The target was a thioesterase from Bacillaceae.

Target sequence: MSMQKNILKVCVQQDDIDHLGHMNYMKYLVYLEKGVSNWYREIGIGREQLDQQHLGTVMVNFDVTYKKEARVNEELTIFTELRNVGNKSFYIYQEIYNENQELLTTCKKTFVMFNTITRQGVPVVKEITELVNKENYNN

Starting design, a 90-residue minibinder: NDSMTEAEIEERLAAAASSGVLSDLQAERFGQFILAAFAAEYARQAGSDDDTLEVEFEIPLSALGYELDDPDDQELTVRVRIPKSNYLAQ

In silico complex, binder last:
């Protein structure tokens, strides 16, 4: 699995489904959130690691576009990718695809890193900033 | 549509919180803002021939339980584009 793009696979459950056989729009948001959590785990910075450093992240932008509905028992693939890093912020892009490689959902998220004691924004941790540098290392 | 019960909302938000990004309270409040914004915007767009519902709003970070002193990070900006058929299907 590439460090550039995190992959999470889930199967649409019956309790995700409305009475017309389509996945509820709120459930897409849950799966997108699980994708970000999976990305954090893959890069080695979970909530516990950040808490020990008195660091937190807060979402300040959430932009989602629904394109196509998911159906019961479909396997979904959630891609999560770091797109860019500012001083105190980082930018995540996500996509959800179905088994037929049709794009169901796109999402852009902006997070700000802050110190949980001072409540001030702080520079993004090296574990994240180094992902961008690795991508540009051989260019 | 208000077919999603309070228990279903809480369950879905708890699942998001268990993934480690939002606390249970933050997730509950986020979901409530989303549901309210969709209902209000759908009512506003009810007579439109547009097949897509577009919702844009800001949630104060304090309403989600964050207390930041940085003036540039006081709000969560939310934008959603969803086909009306997808929204109404629930």
């Amino acid at each position: 699995m590439s460090m550039q793009k995190n992959i999470l696979k889930v199967c649409v459950q019956q309790d995700d489904i409305d009475h017309l056989g389509h996945m509820n729009y709120m459930k897409y948001l849950v799966y997108l959130e699980k994708g970000v959590s999976n990305w954090y785990r893959e890069i080695g910075i979970g909530r516990e690691q950040l808490d020990q450093q008195h660091l937190g992240t807060v979402m300040v932008n959430f932009d989602v576009t629904y394109k196509k509905e998911a159906r019961v028992n479909e396997e979904l693939t959630i891609f999560t990718e770091l797109r860019n890093v500012g001083n105190k912020s980082f930018y995540i892009y996500q996509e959800i695809y179905n088994e037929n490689q049709e794009l169901l959902t796109t999402c852009k998220k902006t997070f700000v890193m802050f110190n949980t004691i001072t409540r001030q924004g702080v520079p993004v941790v090296k574990e994240i900033t180094e992902l961008v540098n690795k991508e540009n290392y051989n260019n | 549509n208000d077919s999603m019960t309070e228990a279903e909302i809480e369950e879905r938000l708890a699942a998001a919180a268990s993934s480690g990004v939002l606390s249970d309270l933050q997730a509950e409040r986020f979901g409530q803002f989303i549901l309210a914004a969709f209902a209000a915007e759908y009512a506003r767009q009810a007579g439109s021939d547009d097949d897509t519902l577009e919702v844009e709003f800001e949630i104060p970070l304090s309403a989600l339980g964050y207390e930041l002193d940085d003036p540039d990070d006081q709000e969560l900006t939310v934008r959603v584009r969803i086909p009306k058929s997808n929204y109404l299907a629930q």

All structures and binding changes described here were predicted by computation, and none was observed in an experiment.

## Variant 1: positions 22 and 81

Changing the binder from L to P at position 22 and R to Y at position 81 was predicted to weaken binding relative to the start. In helix 2, L22 had grazed target E33, whereas P22 made no lasting contact. In strand 2, Y81 kept the arginine's backbone hydrogen bonds to target V64 and Y66 and its packing on T65.

The binder shifted: its N86 gained a backbone hydrogen bond to target Y25, but its F38 and Y87 lost their packing on that ring. Proline may have distorted the helix, although the two edits were not separated. The start remained the running best.

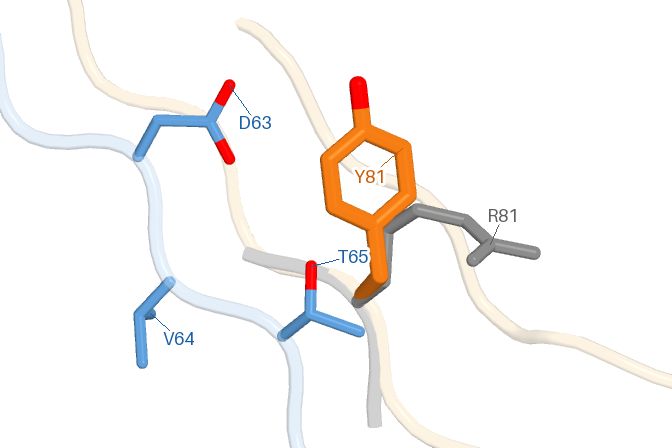
R to Y at position 81 beside target D63, V64 and T65, with the old side chain gray, the new one orange and target residues blue. Throughout, dashed lines are the polar contacts of just the one model drawn; the discussion ignores those that don't recur across predictions.

## Variant 2: positions 20 and 79

With G to F at position 20 and R to Y at position 79, computed binding went down. The loop glycine's backbone hydrogen bond to target R47 gave way to phenylalanine packing on target Y40, G46, R47 and L50. Y79 preserved the arginine's contacts in strand 2, while binder Q90 lost its packing on target Y25. The new packing may not have repaid the loss of glycine's flexibility and hydrogen bond, but either edit could have been responsible. Both were dropped.

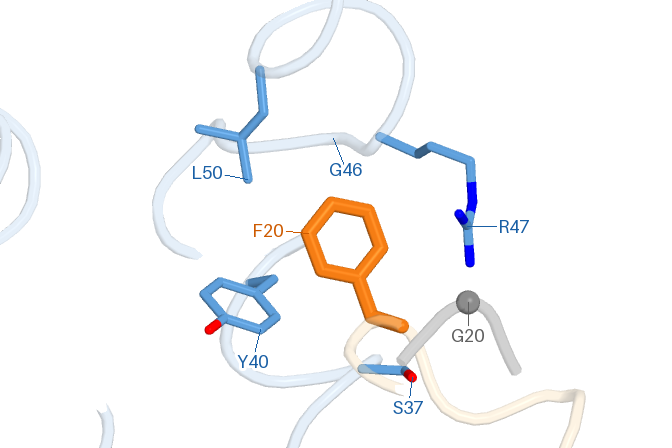
G to F at position 20, with target S37, Y40, G46, R47 and L50.

## Variant 3: position 86

N to S at position 86 left computed binding about the same. In helix 3, serine still lay against target E69 and added a hydrogen bond to it, while binder A16 gained contact with target E33. A surface hydrogen bond competes with water, which may explain the lack of benefit. The running best kept N86.

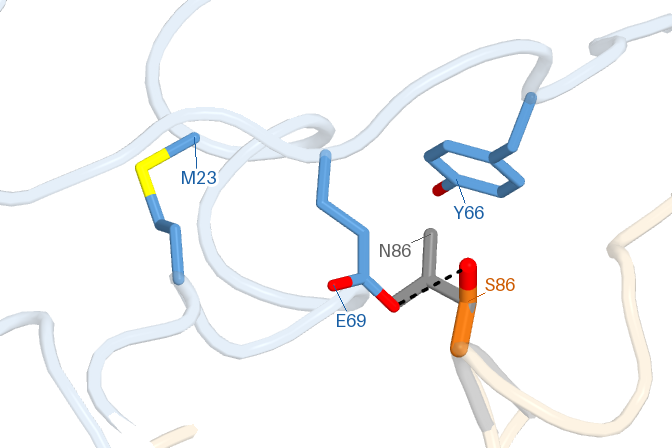
N to S at position 86, with target M23, Y66 and E69.

## Variant 4: position 16

A to G at position 16 was predicted to make little difference to binding and was not retained. Neither residue held a contact with the target from this site in helix 1. Nearby, binder G20 gained a backbone hydrogen bond to target T57 and binder V21 met target Y40, without evident benefit.

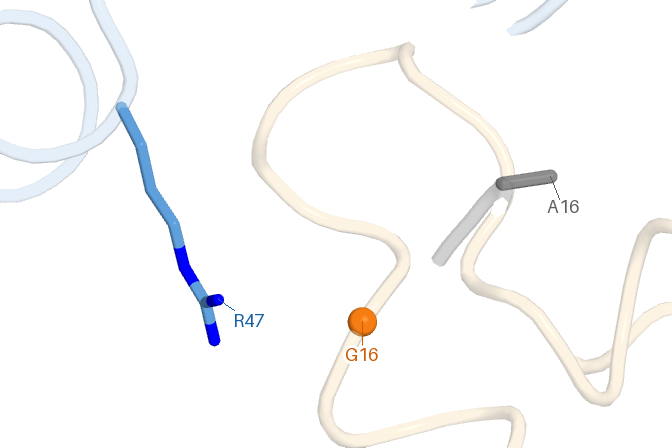
A to G at position 16 near target R47, with the old binder overlaid on the new pose.

## Variant 5: position 78

Computed binding went down sharply with V to E at position 78. The valine in strand 2 had only brushed target F62, yet the variant could not be placed reliably on the target. So light a contact does not explain the loss. Possibly glutamate put a charge in nonpolar surroundings, or unsettled a strand that valine's branched shape had supported. V78 stayed.

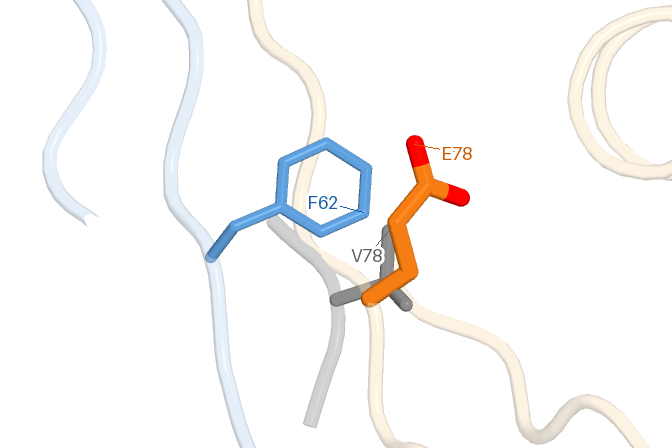
V to E at position 78, beside target F62.

## Variant 6: positions 69 and 73

Together, D to N at position 69 and D to E at position 73 left predicted binding essentially unchanged. Both sat in a binder loop. N69 kept the backbone pairing with target R119, packed against it and added a hydrogen bond to the backbone of target T118. E73 rested on target V112 as aspartate had, still setting an acid against a nonpolar side chain. Neither edit was carried forward.

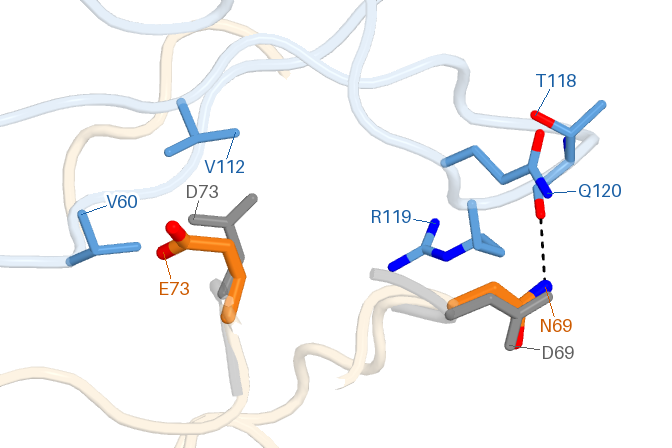
D to N at position 69 and D to E at position 73, with target V60, V112, T118, R119 and Q120.

## Variant 7: position 38

F to L at position 38 was predicted to strengthen binding greatly. Both residues packed against target Y25 from helix 2, so no new partner accounted for the gain. Leucine is smaller, remains hydrophobic and favors helices, and it may have fitted beside the tyrosine with less strain than a rigid ring. This variant became the running best.

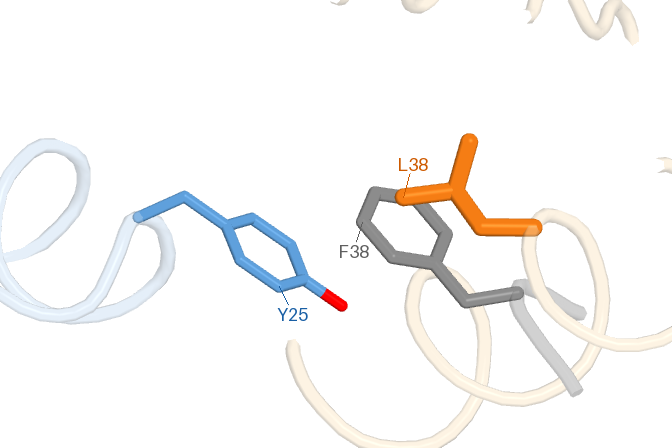
F to L at position 38, beside target Y25.

## Variant 8: position 22

Against the new running best, L to K at position 22 barely moved computed binding. The leucine's backbone had hydrogen-bonded to target E33, whereas lysine found no regular partner. Binder V21 lost contact with target S37, and binder D69 gained a backbone hydrogen bond to target Q120. The edit was not kept, but it suggested that this helix position did not need a hydrophobic side chain.

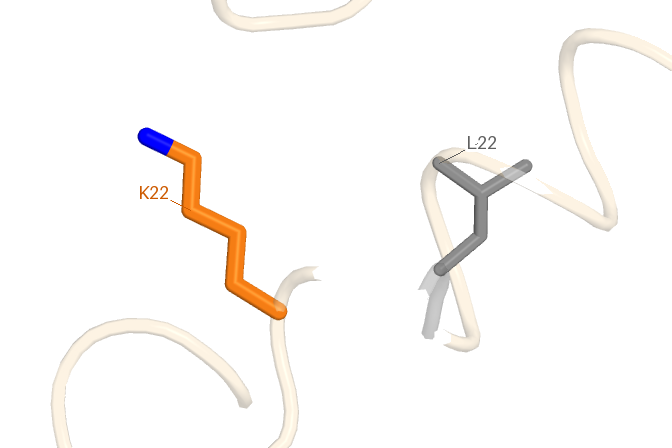
L to K at position 22, with the old binder overlaid on the new pose and no target residue near enough to draw.

## Variant 9: positions 19 and 81

Computed binding held level with S to Q at position 19 and R to F at position 81. In helix 1, Q19 exchanged a backbone hydrogen bond to target T57 for packing on S37. In the running best, R81 had formed a salt bridge with target D63 and a hydrogen bond to T65. Phenylalanine lost both but preserved the backbone pairing and the packing on T65, which suggested that the side-chain bonds were dispensable. Neither edit was adopted.

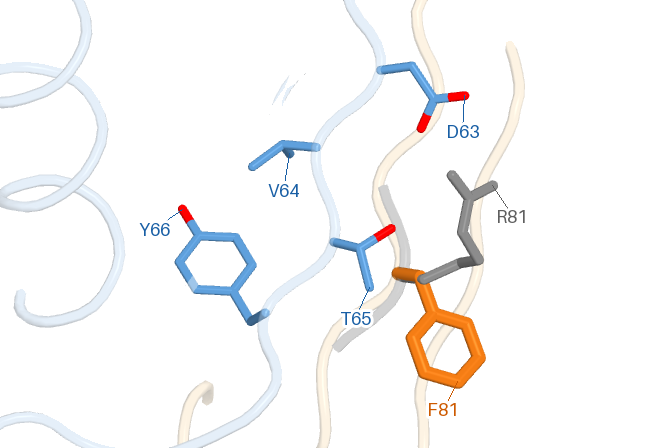
R to F at position 81, with target D63, V64, T65 and Y66.

## Variant 10: positions 76 and 79

L to D at position 76 with R to E at position 79 was predicted to weaken binding severely. In strand 2, L76 had packed against target M59, V60 and N61, while R79 had lain against target D63 and paired with the backbone of F62 and V64. The variant had no dependable binding pose. Aspartate probably suited the leucine's site poorly, and glutamate may have repelled target D63, but their shares could not be separated. Both were discarded.

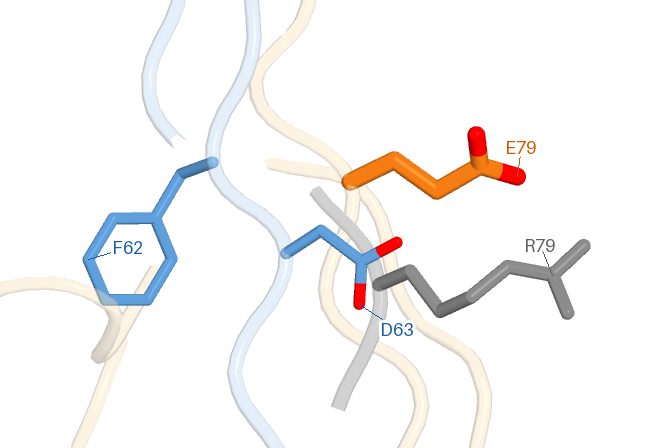
R to E at position 79 near target F62 and D63, with the variant overlaid on the earlier design's pose.

## Variant 11: positions 19 and 81

S to Y at position 19 and R to Y at position 81 produced no appreciable change in predicted binding. Y19 lost the backbone hydrogen bond to target T57 and only skimmed E33. Y81 gave up arginine's side-chain bonds but kept its backbone pairing and its packing on target T65. The running best stood, and the tolerance of Y81 here pointed to proline as the likelier problem in variant 1.

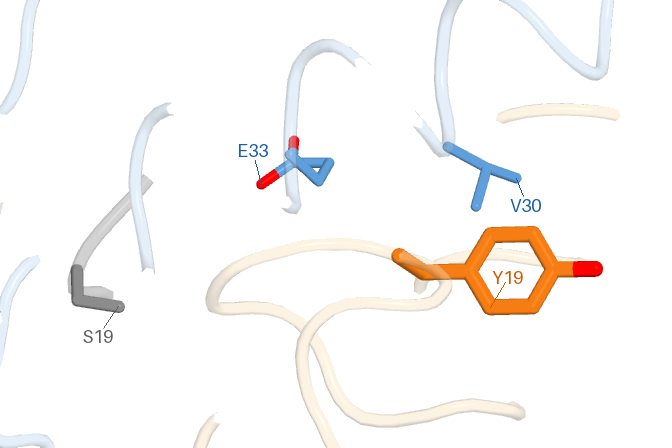
S to Y at position 19 near target V30 and E33, with the old binder overlaid on the new pose.

## Variant 12: positions 76 and 81

After L to Y at position 76 and R to Q at position 81, computed binding went down steeply. No reliable arrangement of the complex emerged, and the edits were dropped. Since position 81 had accepted other residues, suspicion fell on Y76, whose bulky ring may not have fitted where leucine met target M59, V60 and N61. A contribution from glutamine could not be excluded.

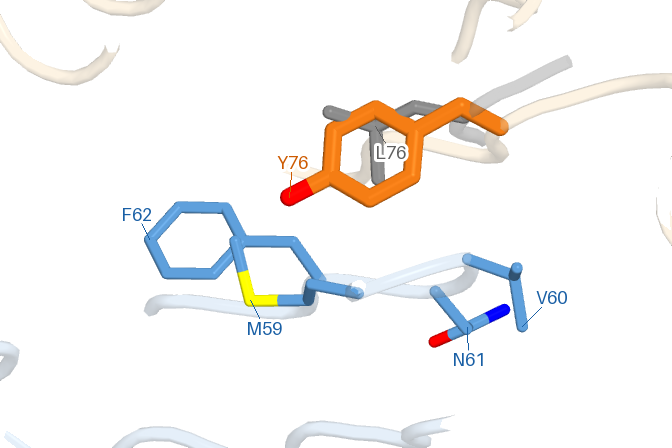
L to Y at position 76, with target M59, V60, N61 and F62.

## Variant 13: positions 73 and 86

With D to L at position 73 and N to M at position 86, computed binding went up. D73 had no persistent target contact in the running best, whereas L73 packed on target V112, a hydrophobic match. N86 had rested only on target E69, but the longer methionine also reached Y28, Y66 and K68. Binder D70 gained a hydrogen bond to the backbone of target G121.

Nonpolar packing plausibly supplied what the earlier polar replacements, E73 and S86, had not, although neither edit could be credited alone. Both joined L38 in the running best.

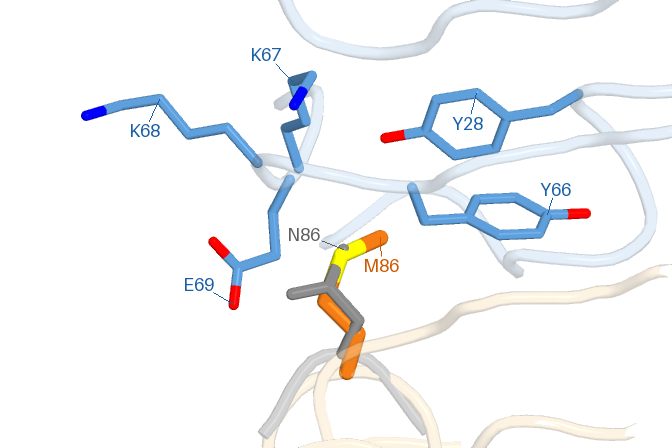
N to M at position 86, with target Y28, Y66, K67, K68 and E69.

## Variant 14: positions 35 and 67

L to R at position 35 and E to T at position 67 were together predicted to be neutral for binding. In helix 2, arginine grazed target Y25 and M26 just as leucine had. The loop residue at 67 bonded to target R119 through its backbone, which threonine could also supply. The running best was unchanged.

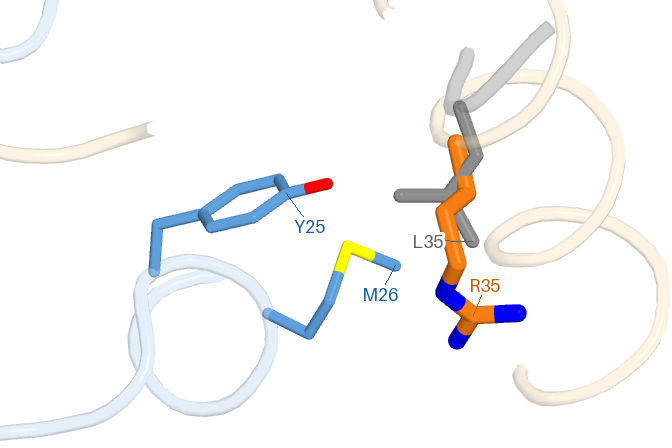
L to R at position 35, with target Y25 and M26.

## Variant 15: position 87

Computed binding stayed about level for Y to F at position 87. Either ring packed against target Y25 from helix 3, suggesting that the binder's hydroxyl contributed little. A new backbone hydrogen bond from binder A15 to target R47 brought no clear advantage, and Y87 was retained.

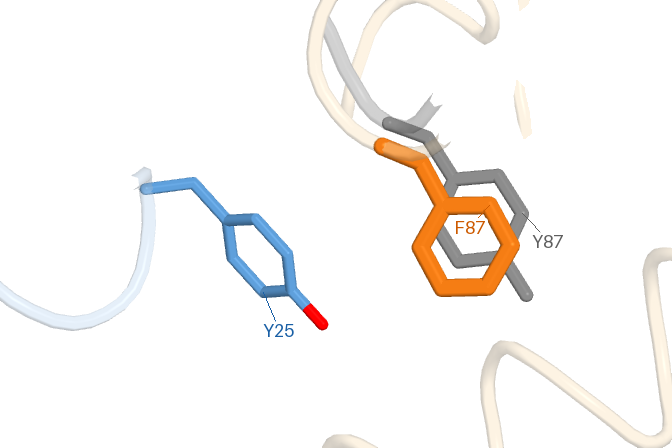
Y to F at position 87, beside target Y25.

## Variant 16: positions 2 and 89

D to K at position 2 with A to K at position 89 had little effect on predicted binding. Position 2, near the binder's N terminus, held no target contact in either form. In helix 3, K89 replaced alanine's glancing contacts with packing on target L20 and H22 and a salt bridge to E69. The cost of ordering and partly desolvating a lysine may have offset these additions. Neither edit was kept.

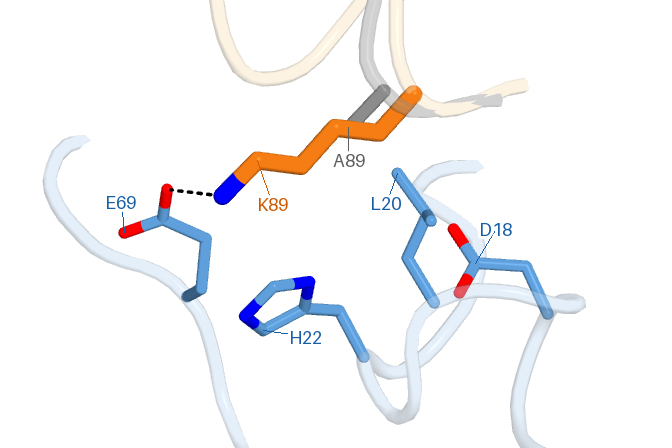
A to K at position 89, with target D18, L20, H22 and E69.

## Variant 17: position 81

R to M at position 81 was predicted neither to strengthen nor to weaken binding appreciably. Like arginine in this running best, methionine paired with the backbone of target V64 and Y66 and lay against T65. This single edit supported the inference that the position needed no positive charge. R81 stayed.

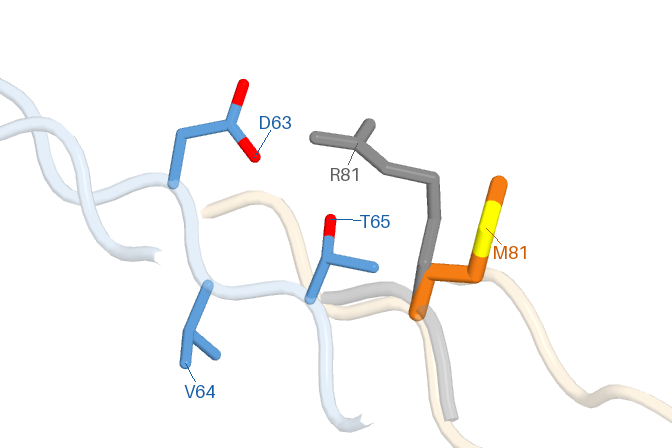
R to M at position 81, with target D63, V64 and T65.

## The overall best and what the predictions favored

Variant 13 was the overall best, with far stronger predicted binding than the start and a confidently modelled interface. It carried F to L at position 38, D to L at position 73 and N to M at position 86.

Final sequence: NDSMTEAEIEERLAAAASSGVLSDLQAERFGQFILAALAAEYARQAGSDDDTLEVEFEIPLSALGYELDDPDLQELTVRVRIPKSMYLAQ

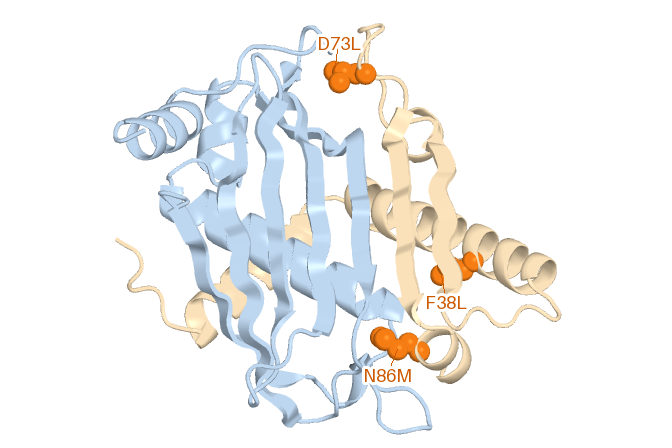
The final complex, with the target pale blue, the binder pale orange and side chains that differ from the start as orange spheres.

The predictions favored a binder that paired a strand with the target's own, with the backbones of binder T77, R79 and R81 bonding to target V60, F62, V64 and Y66. Along that strand, modestly sized hydrophobic residues appeared to suit positions 76 and 78, while binder V80, I82 and P83 covered target Y66. Position 81 accepted several large side chains.

Hydrophobic packing surrounded this pairing. Binder F30 met target L29, M59 and F62, binder I34 met target M26, and binder L38 and an aromatic ring at 87 met target Y25. Leucine over phenylalanine at 38 was the clearest single gain. Leucine at 73 against target V112 and methionine at 86 against target Y28 and Y66 were favored as a pair. In the loop, binder positions 67 and 69 held target R119 through backbone bonds that survived side-chain changes.

The predictions argued against glutamate at 78 and, less certainly because the edits were paired, against aspartate or tyrosine at 76, glutamate or tyrosine at 79, proline at 22 and phenylalanine at 20. Extra hydrogen bonds or a salt bridge generally did little for computed binding, which benefited most from well-fitted nonpolar side chains around an intact strand pairing.